# Shaping a minibinder for an archaeal universal stress protein

The surface covered by this binder combined an exposed strand edge, the face of a neighboring helix and several loops, including both ends of the target chain. The target was an archaeal nucleotide-binding protein related to universal stress protein UspA.

Target sequence: MYDEILLPTDGSAAAEAAVDHAARLATTFGGRVNVLSVVEPVPAVEMDAAMVHERLRESADRAVERAVERLDEAGVETTTTVQDGGAHRAILDCADEVDADLVVMGTHGRTGVGRVLLGSVTERVVRRADAPVLSVRYHPEDDEATVESAGE

Starting binder, 92 residues: MSEEEELLSELYKAFIEAFIEFKEENPDGDVEIELWMPGGGGVYVRYDPEEEEYLFWAAGKDAEEVLEVVEDISDEEFREILEEYLRELLDN

This is the structural model for those sequences.
Amino acid sequence: MYDEILLPTDGSAAAEAAVDHAARLATTFGGRVNVLSVVEPVPAVEMDAAMVHERLRESADRAVERAVERLDEAGVETTTTVQDGGAHRAILDCADEVDADLVVMGTHGRTGVGRVLLGSVTERVVRRADAPVLSVRYHPEDDEATVESAGE
Amino acid sequence: MSEEEELLSELYKAFIEAFIEFKEENPDGDVEIELWMPGGGGVYVRYDPEEEEYLFWAAGKDAEEVLEVVEDISDEEFREILEEYLRELLDN
């Protein structure tokens, strides 16, 4: 029944872990993954705003390409969208457009005791989404000492 | 059991099995997943590689629904760990 899965991605380690999870869920349910990357606006006060925006667009394109490659390897049908705008609004608008049954996304917040400390985009999506949201946080092996020392 | 409850139970099982498979492929990474439901509630699962331990949390209603699918989880060792954590949560 989870036929339409929305997968926002920014190419981060957490987002790539979210791609892996979306692939497995889509395989389980026979669903399609709708890949979205968002290019956020550059503050007008930046001297090189057009150049920075173009670099962000290229990064978004690469994030989508990587997600599609992983999903194709799993045999999962995909759609792709790259959208300018605020991240949480673009995610919610895209969820409405594709009639998403599930949102799977990476989050960058810190791990907290008893509760996930969500990144601001994820928190805003969770509060407003009409579908379940699966948030994925992932830190690869090489971060062992820094996070625990800082969090105590 | 209603059709909506069956679909929710299938989602709980599927995301837990996806988590197990990801952790097994990435055993030294710190992975944390939370399923957030519209209207509130959710299920949280994490593996902390430094402490070598699983952490679980669920809203009371969601914990009962996860317990109903725990016998269907394919990994026997994880199933036993999950059942113990969920029983402790419901008893508190």

The binder laid its first helix across the target's helix, from around target Ala17 to Phe29, and paired its first strand with the target's strand around Val133 to His139. All structures and binding effects here were computed, so however reasonable they look, they are predictions and not measurements. Each variant carried two binder substitutions and was compared with the template, meaning the best design up to that point.

Variant 1. The pair p.Glu4Lys + p.Glu10Ala ranked lower than the starting design, which remained the template. Both positions lay in the binder's first helix. Position 4 had no steady target contact with either charge, while Ala10 settled against target Phe29, which the glutamate had only grazed. Farther away, binder Trp36 lost its packing on target Val133 and its hydrogen bond to target Ser135, which bonded to binder Glu34 instead. That disturbance may have outweighed the new contact.

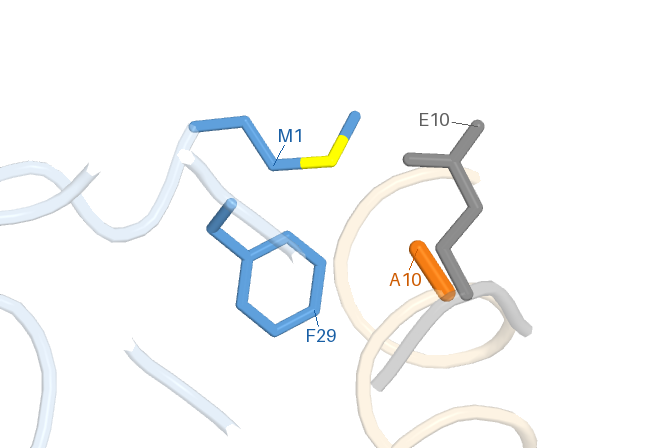
The p.Glu10Ala substitution with target Met1 and Phe29, showing the old side chain in gray, the new one in orange and target residues in blue. Throughout, dashed lines are the polar contacts of just the one model drawn; the discussion ignores those that don't recur across predictions.

Variant 2. With p.Glu34Thr + p.Leu55Ile, predicted affinity increased, and this design became the template. Position 34, in the binder's first strand, kept its backbone hydrogen bond to target Ser135. Position 55, in the third strand, had no lasting target contact before or after, and binder Arg46 lost its contact with target Thr111. The contacts did not explain the gain. Threonine and isoleucine both branch at the beta carbon and suit strands, so a steadier binder sheet is one possibility, though neither was tested alone.

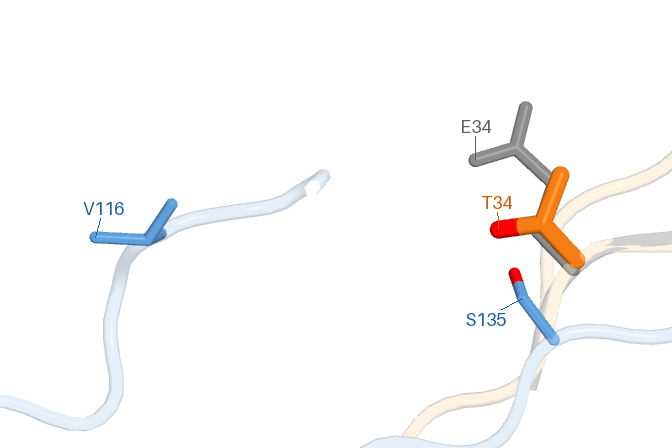
The p.Glu34Thr substitution with target Val116 and Ser135.

Variant 3. The calculation favored p.Glu21Asp + p.Tyr44Met, and both substitutions joined the template. In the binder's first helix, the shorter Asp21 preserved the glutamate's packing and salt bridge with target Arg24. In the second strand, Met44 brushed target Arg115, whereas the tyrosine had made no steady contact. Binder Arg46 also came near target Arg137, a meeting of like charges that would not normally help. These small shifts left the source of the improvement unclear.

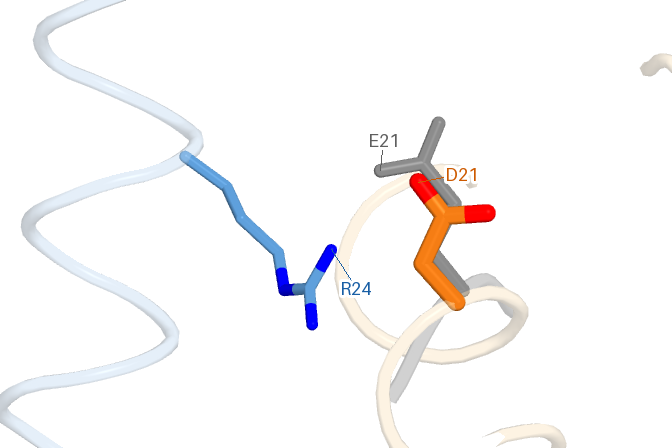
The p.Glu21Asp substitution with target Arg24.

Variant 4. Combining p.Ala18Leu + p.Ile33Leu was expected to hurt binding, so the template stayed. Binder Ala18 had rested on target Arg24, and the larger leucine also reached target His21 and Leu25. Nearby, however, binder Asp21 stopped packing on Arg24, and binder Phe22 traded target Asp20 for Val136. In the first strand, Leu33 kept target His21 and Val136 but lost Leu134. The added bulk may have displaced its neighbors, and the differently branched leucine may have fitted less well than isoleucine.

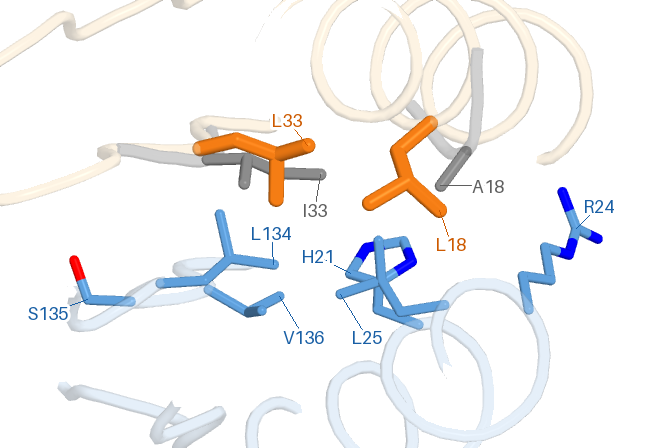
The p.Ala18Leu and p.Ile33Leu substitutions with target His21, Arg24, Leu25, Leu134, Ser135 and Val136.

Variant 5. Predicted affinity decreased sharply for p.Leu7Glu + p.Ile33Leu, and the pair was dropped. Binder Leu33 again lost target Leu134. Near the start of the binder's first helix, Glu7 still lay against target Met1 and Tyr2, as the leucine had. Proximity need not mean compatibility, however: a carboxylate is costly to strip of water, and it was probably a poor partner for these largely nonpolar side chains. A new hydrogen bond from binder Glu32 to target Thr111 did not rescue the design.

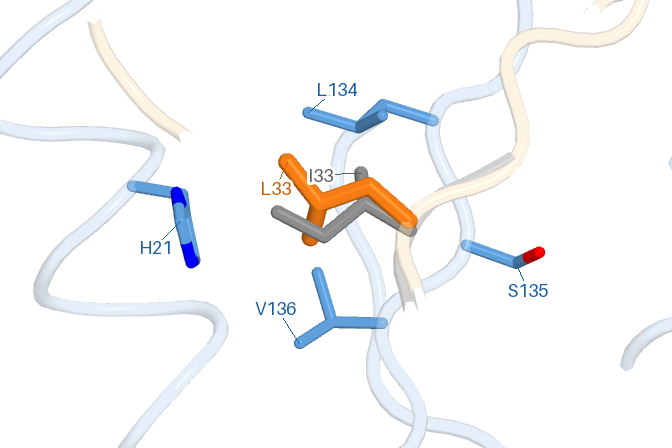
The p.Ile33Leu substitution with target His21, Leu134, Ser135 and Val136.

Variant 6. The design carrying p.Asn26Tyr + p.Val31Pro ranked below the template and was set aside. In the loop after the binder's first helix, Tyr26 leaned on target Tyr138 as the asparagine had. Binder Val31 had also packed on Tyr138, but the proline merely skimmed target Arg137. Binder Phe22 and Asp28 lost contact with target Asp20 and Glu141, respectively. Proline restricts the backbone and lacks an amide hydrogen, so it may have distorted the beginning of the pairing strand.

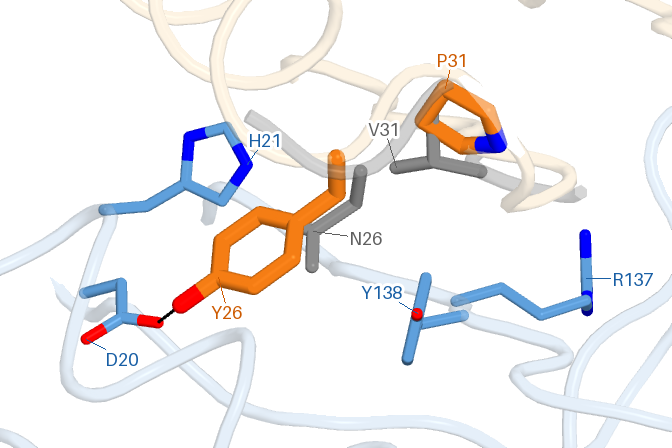
The p.Asn26Tyr and p.Val31Pro substitutions with target Asp20, His21, Arg137 and Tyr138.

Variant 7. The substitutions p.Leu7Glu + p.Leu86Ala were strongly disfavored by the calculation and were not kept. Binder Glu7 made hydrogen bonds at target Met1 and Tyr2, but gave up the leucine's packing on Met1. Position 86, in the binder's third helix, stayed clear of the target, although shrinking it could have weakened the binder's own fold. Both variants containing Glu7 fell steeply despite having different partner substitutions, which suggested that this site preferred a hydrophobic side chain.

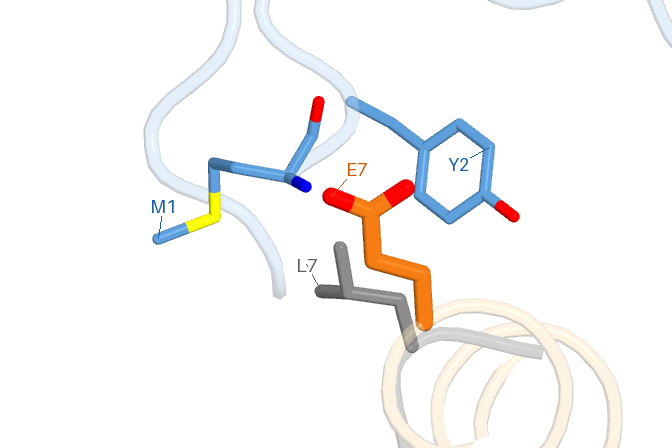
The p.Leu7Glu substitution with target Met1 and Tyr2.

Variant 8. Introducing p.Ala18Glu + p.Val31Ile was expected to reduce affinity, leaving the template unchanged. Binder Glu18 added a salt bridge to target Arg24 and packed on target His21. Binder Ile31 retained the valine's contact with target Tyr138, while binder Asp28 stopped packing on target Glu141. The contacts offered no clear reason for the decline. Arg24 already paired with binder Asp21 and Glu25, so another acid may have brought more crowding than attraction.

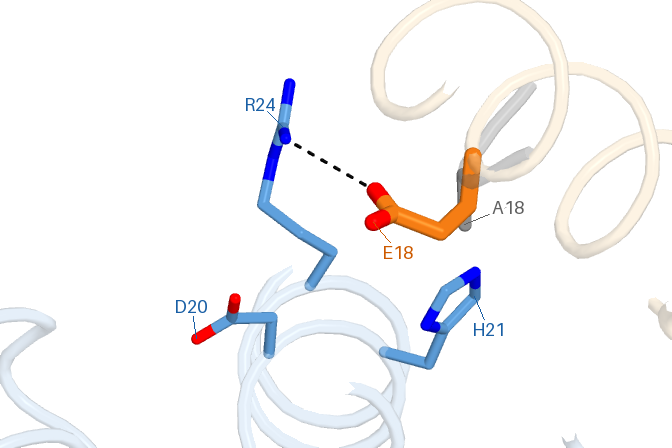
The p.Ala18Glu substitution with target Asp20, His21 and Arg24.

Variant 9. For p.Phe15Trp + p.Trp36Met, predicted affinity decreased, and the template was retained. In the binder's first helix, Phe15 had packed on target Leu134, which the bulkier tryptophan hardly reached. In the first strand, Trp36 had covered target Val116, Leu118, Val126 and Val133 and formed a hydrogen bond with Ser135. Methionine kept only the Val126 contact and the backbone bond to Val133. Poorer hydrophobic fit at either position could have accounted for the loss.

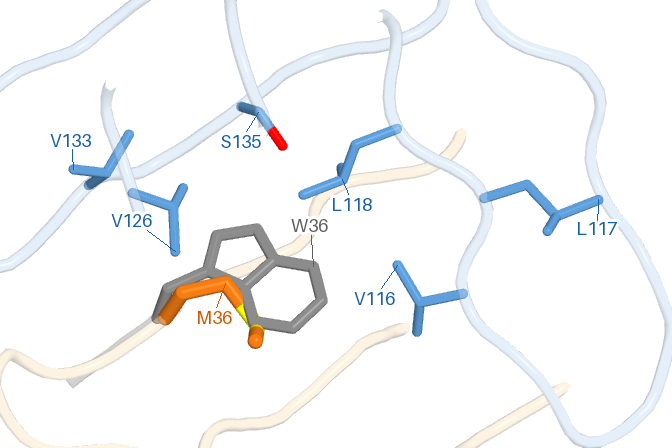
The p.Trp36Met substitution with target Val116, Leu117, Leu118, Val126, Val133 and Ser135.

Variant 10. The pair p.Phe15Glu + p.Phe19Leu ranked far lower and was discarded. Binder Glu15 lost target Leu134 and made only glancing contact with target Leu25. One helical turn along, position 19 remained at the fringe of target His21. The binder's following loop also lost contacts with target Tyr138 and Glu141. Placing a charge among leucines was a likely cause, though removing two aromatic rings may also have loosened the binder's core.

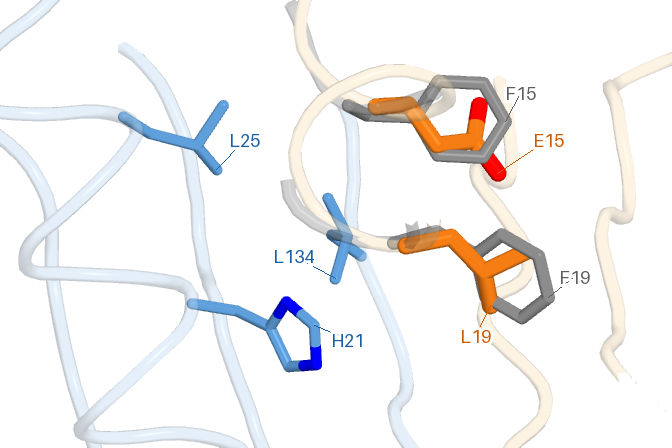
The p.Phe15Glu and p.Phe19Leu substitutions with target His21, Leu25 and Leu134.

Variant 11. Together, p.Asp21Val + p.Thr34Asn were expected to hurt binding badly, and neither was carried forward. Binder Val21 still touched target Arg24 but could not form the salt bridge that both acids had made. Binder Asn34 kept the backbone hydrogen bond to target Ser135, although asparagine generally suits strands less well than threonine. The missing charge pair, a less stable strand, or both could have been responsible.

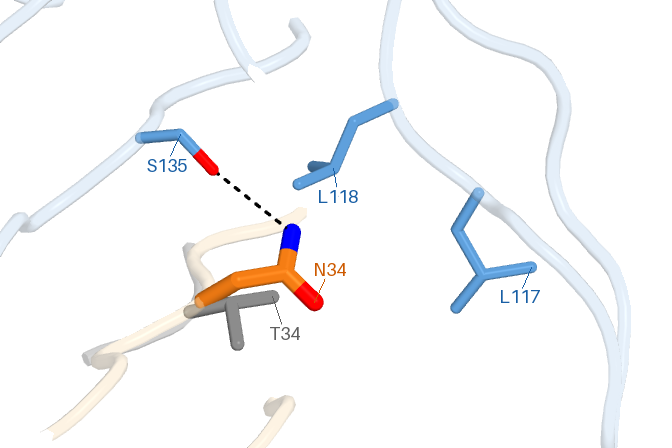
The p.Thr34Asn substitution with target Leu117, Leu118 and Ser135.

Variant 12. The calculation disfavored p.Ile33Leu + p.Leu35Val, so the template held. Binder Val35 maintained the leucine's contact with target Leu134, but Leu33 once more lost it. Along the binder's helix, Glu10 and Leu11 came away from target Phe29, and Asp21 lost its salt bridge to target Arg24. Reshaping these strand residues may have shifted the helix beside them. Every variant with Leu33 lost the same contact and ranked lower, although that substitution was never isolated.

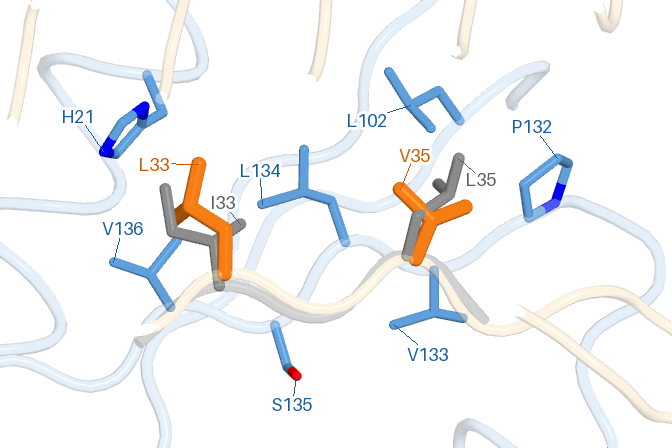
The p.Ile33Leu and p.Leu35Val substitutions with target His21, Leu102, Pro132, Val133, Leu134, Ser135 and Val136.

Variant 13. With p.Ser9Arg + p.Trp36Tyr, predicted affinity was essentially unchanged, and the template stayed in place. Position 9, in the binder's first helix, made no steady target contact as either residue. Binder Tyr36 packed on target Val126 and Ser135 and kept the backbone bond to Val133. It lost the tryptophan's packing on Val116, Leu118 and Val133, along with the hydrogen bond to Ser135. Those contacts were apparently not all essential, unless Arg9 compensated indirectly.

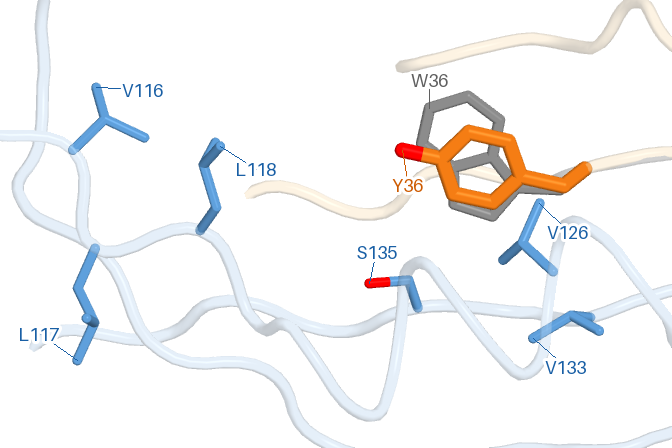
The p.Trp36Tyr substitution with target Val116, Leu117, Leu118, Val126, Val133 and Ser135.

Variant 14. The combination p.Glu32Pro + p.Ile33Arg ranked far below the template and was rejected. Binder Glu32 had held target Arg137 through backbone hydrogen bonding, packing and a salt bridge, while Ile33 had nestled among target His21, Leu134 and Val136. The variant could not be placed reliably on the target, so its contacts were unknown. Chemically, proline would remove both an acid and a backbone donor, and arginine would push a charge into a mostly hydrophobic site.

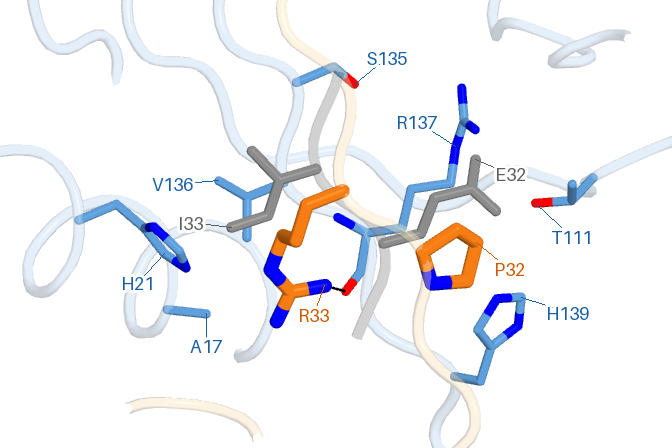
The p.Glu32Pro and p.Ile33Arg substitutions with target Ala17, His21, Thr111, Ser135, Val136, Arg137 and His139.

Variant 15. The pair p.Phe15Leu + p.Ala18Leu was expected to reduce affinity greatly and was not adopted. Binder Leu15 scarcely touched target Leu134, while Leu18 again spread across target His21, Arg24 and Leu25. Binder Asn26 gained a hydrogen bond to target Tyr138, but Leu11, Phe22 and Trp36 lost target Pro132, Asp20 and Val116, respectively. Taking bulk from one helical turn and adding it to the next may have unseated the helix.

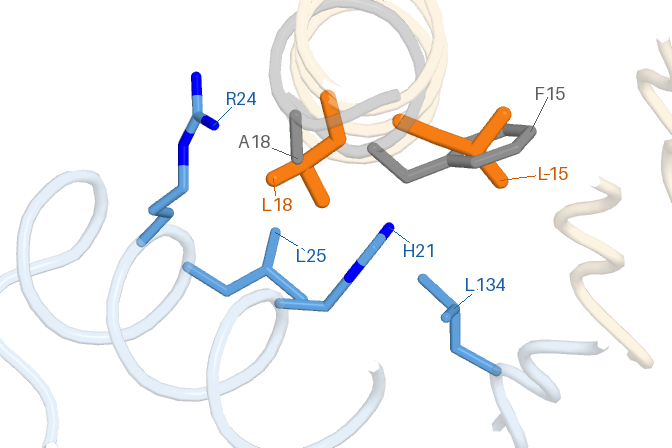
The p.Phe15Leu and p.Ala18Leu substitutions with target His21, Arg24, Leu25 and Leu134.

The best design overall was variant 3, carrying p.Glu21Asp + p.Glu34Thr + p.Tyr44Met + p.Leu55Ile. It ranked far higher than the starting binder, and its interface was predicted with confidence.

Final binder: MSEEEELLSELYKAFIEAFIDFKEENPDGDVEITLWMPGGGGVMVRYDPEEEEYIFWAAGKDAEEVLEVVEDISDEEFREILEEYLRELLDN

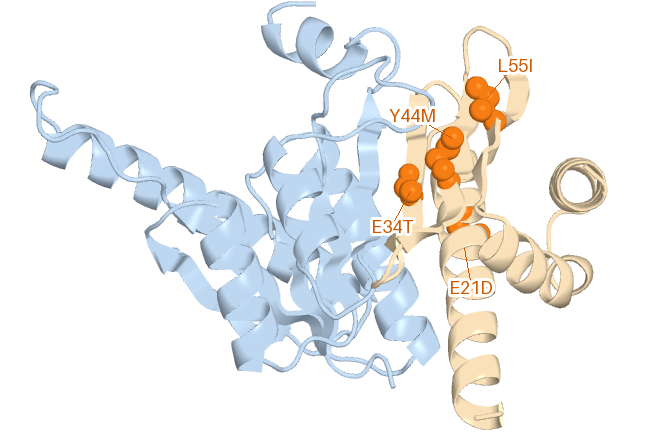
The whole final complex, with the target in pale blue, the binder in pale orange and side chains that differ from the start as orange spheres.

For this target, the predictions favored a regular binder strand, from Asp30 to Trp36, paired with the target's exposed edge. The preferred strand had glutamate at 32 facing target Arg137, isoleucine at 33 reaching target Leu134, and threonine at 34. At position 36, tryptophan or tyrosine served against target Val126.

Along the binder's helix, the calculation favored hydrophobic Leu7 against target Met1 and Tyr2, and Phe15 against target Leu134. It also favored a small residue at 18 and an acid at 21 beside target Arg24. Binder Leu11 and Phe22 made broad contacts as well but were never varied. Because substitutions came in pairs, these preferences remained inferences. The predictions argued against charges at binder positions 7, 15 and 33, proline in the pairing strand, and extra bulk at 18, even when it added contacts.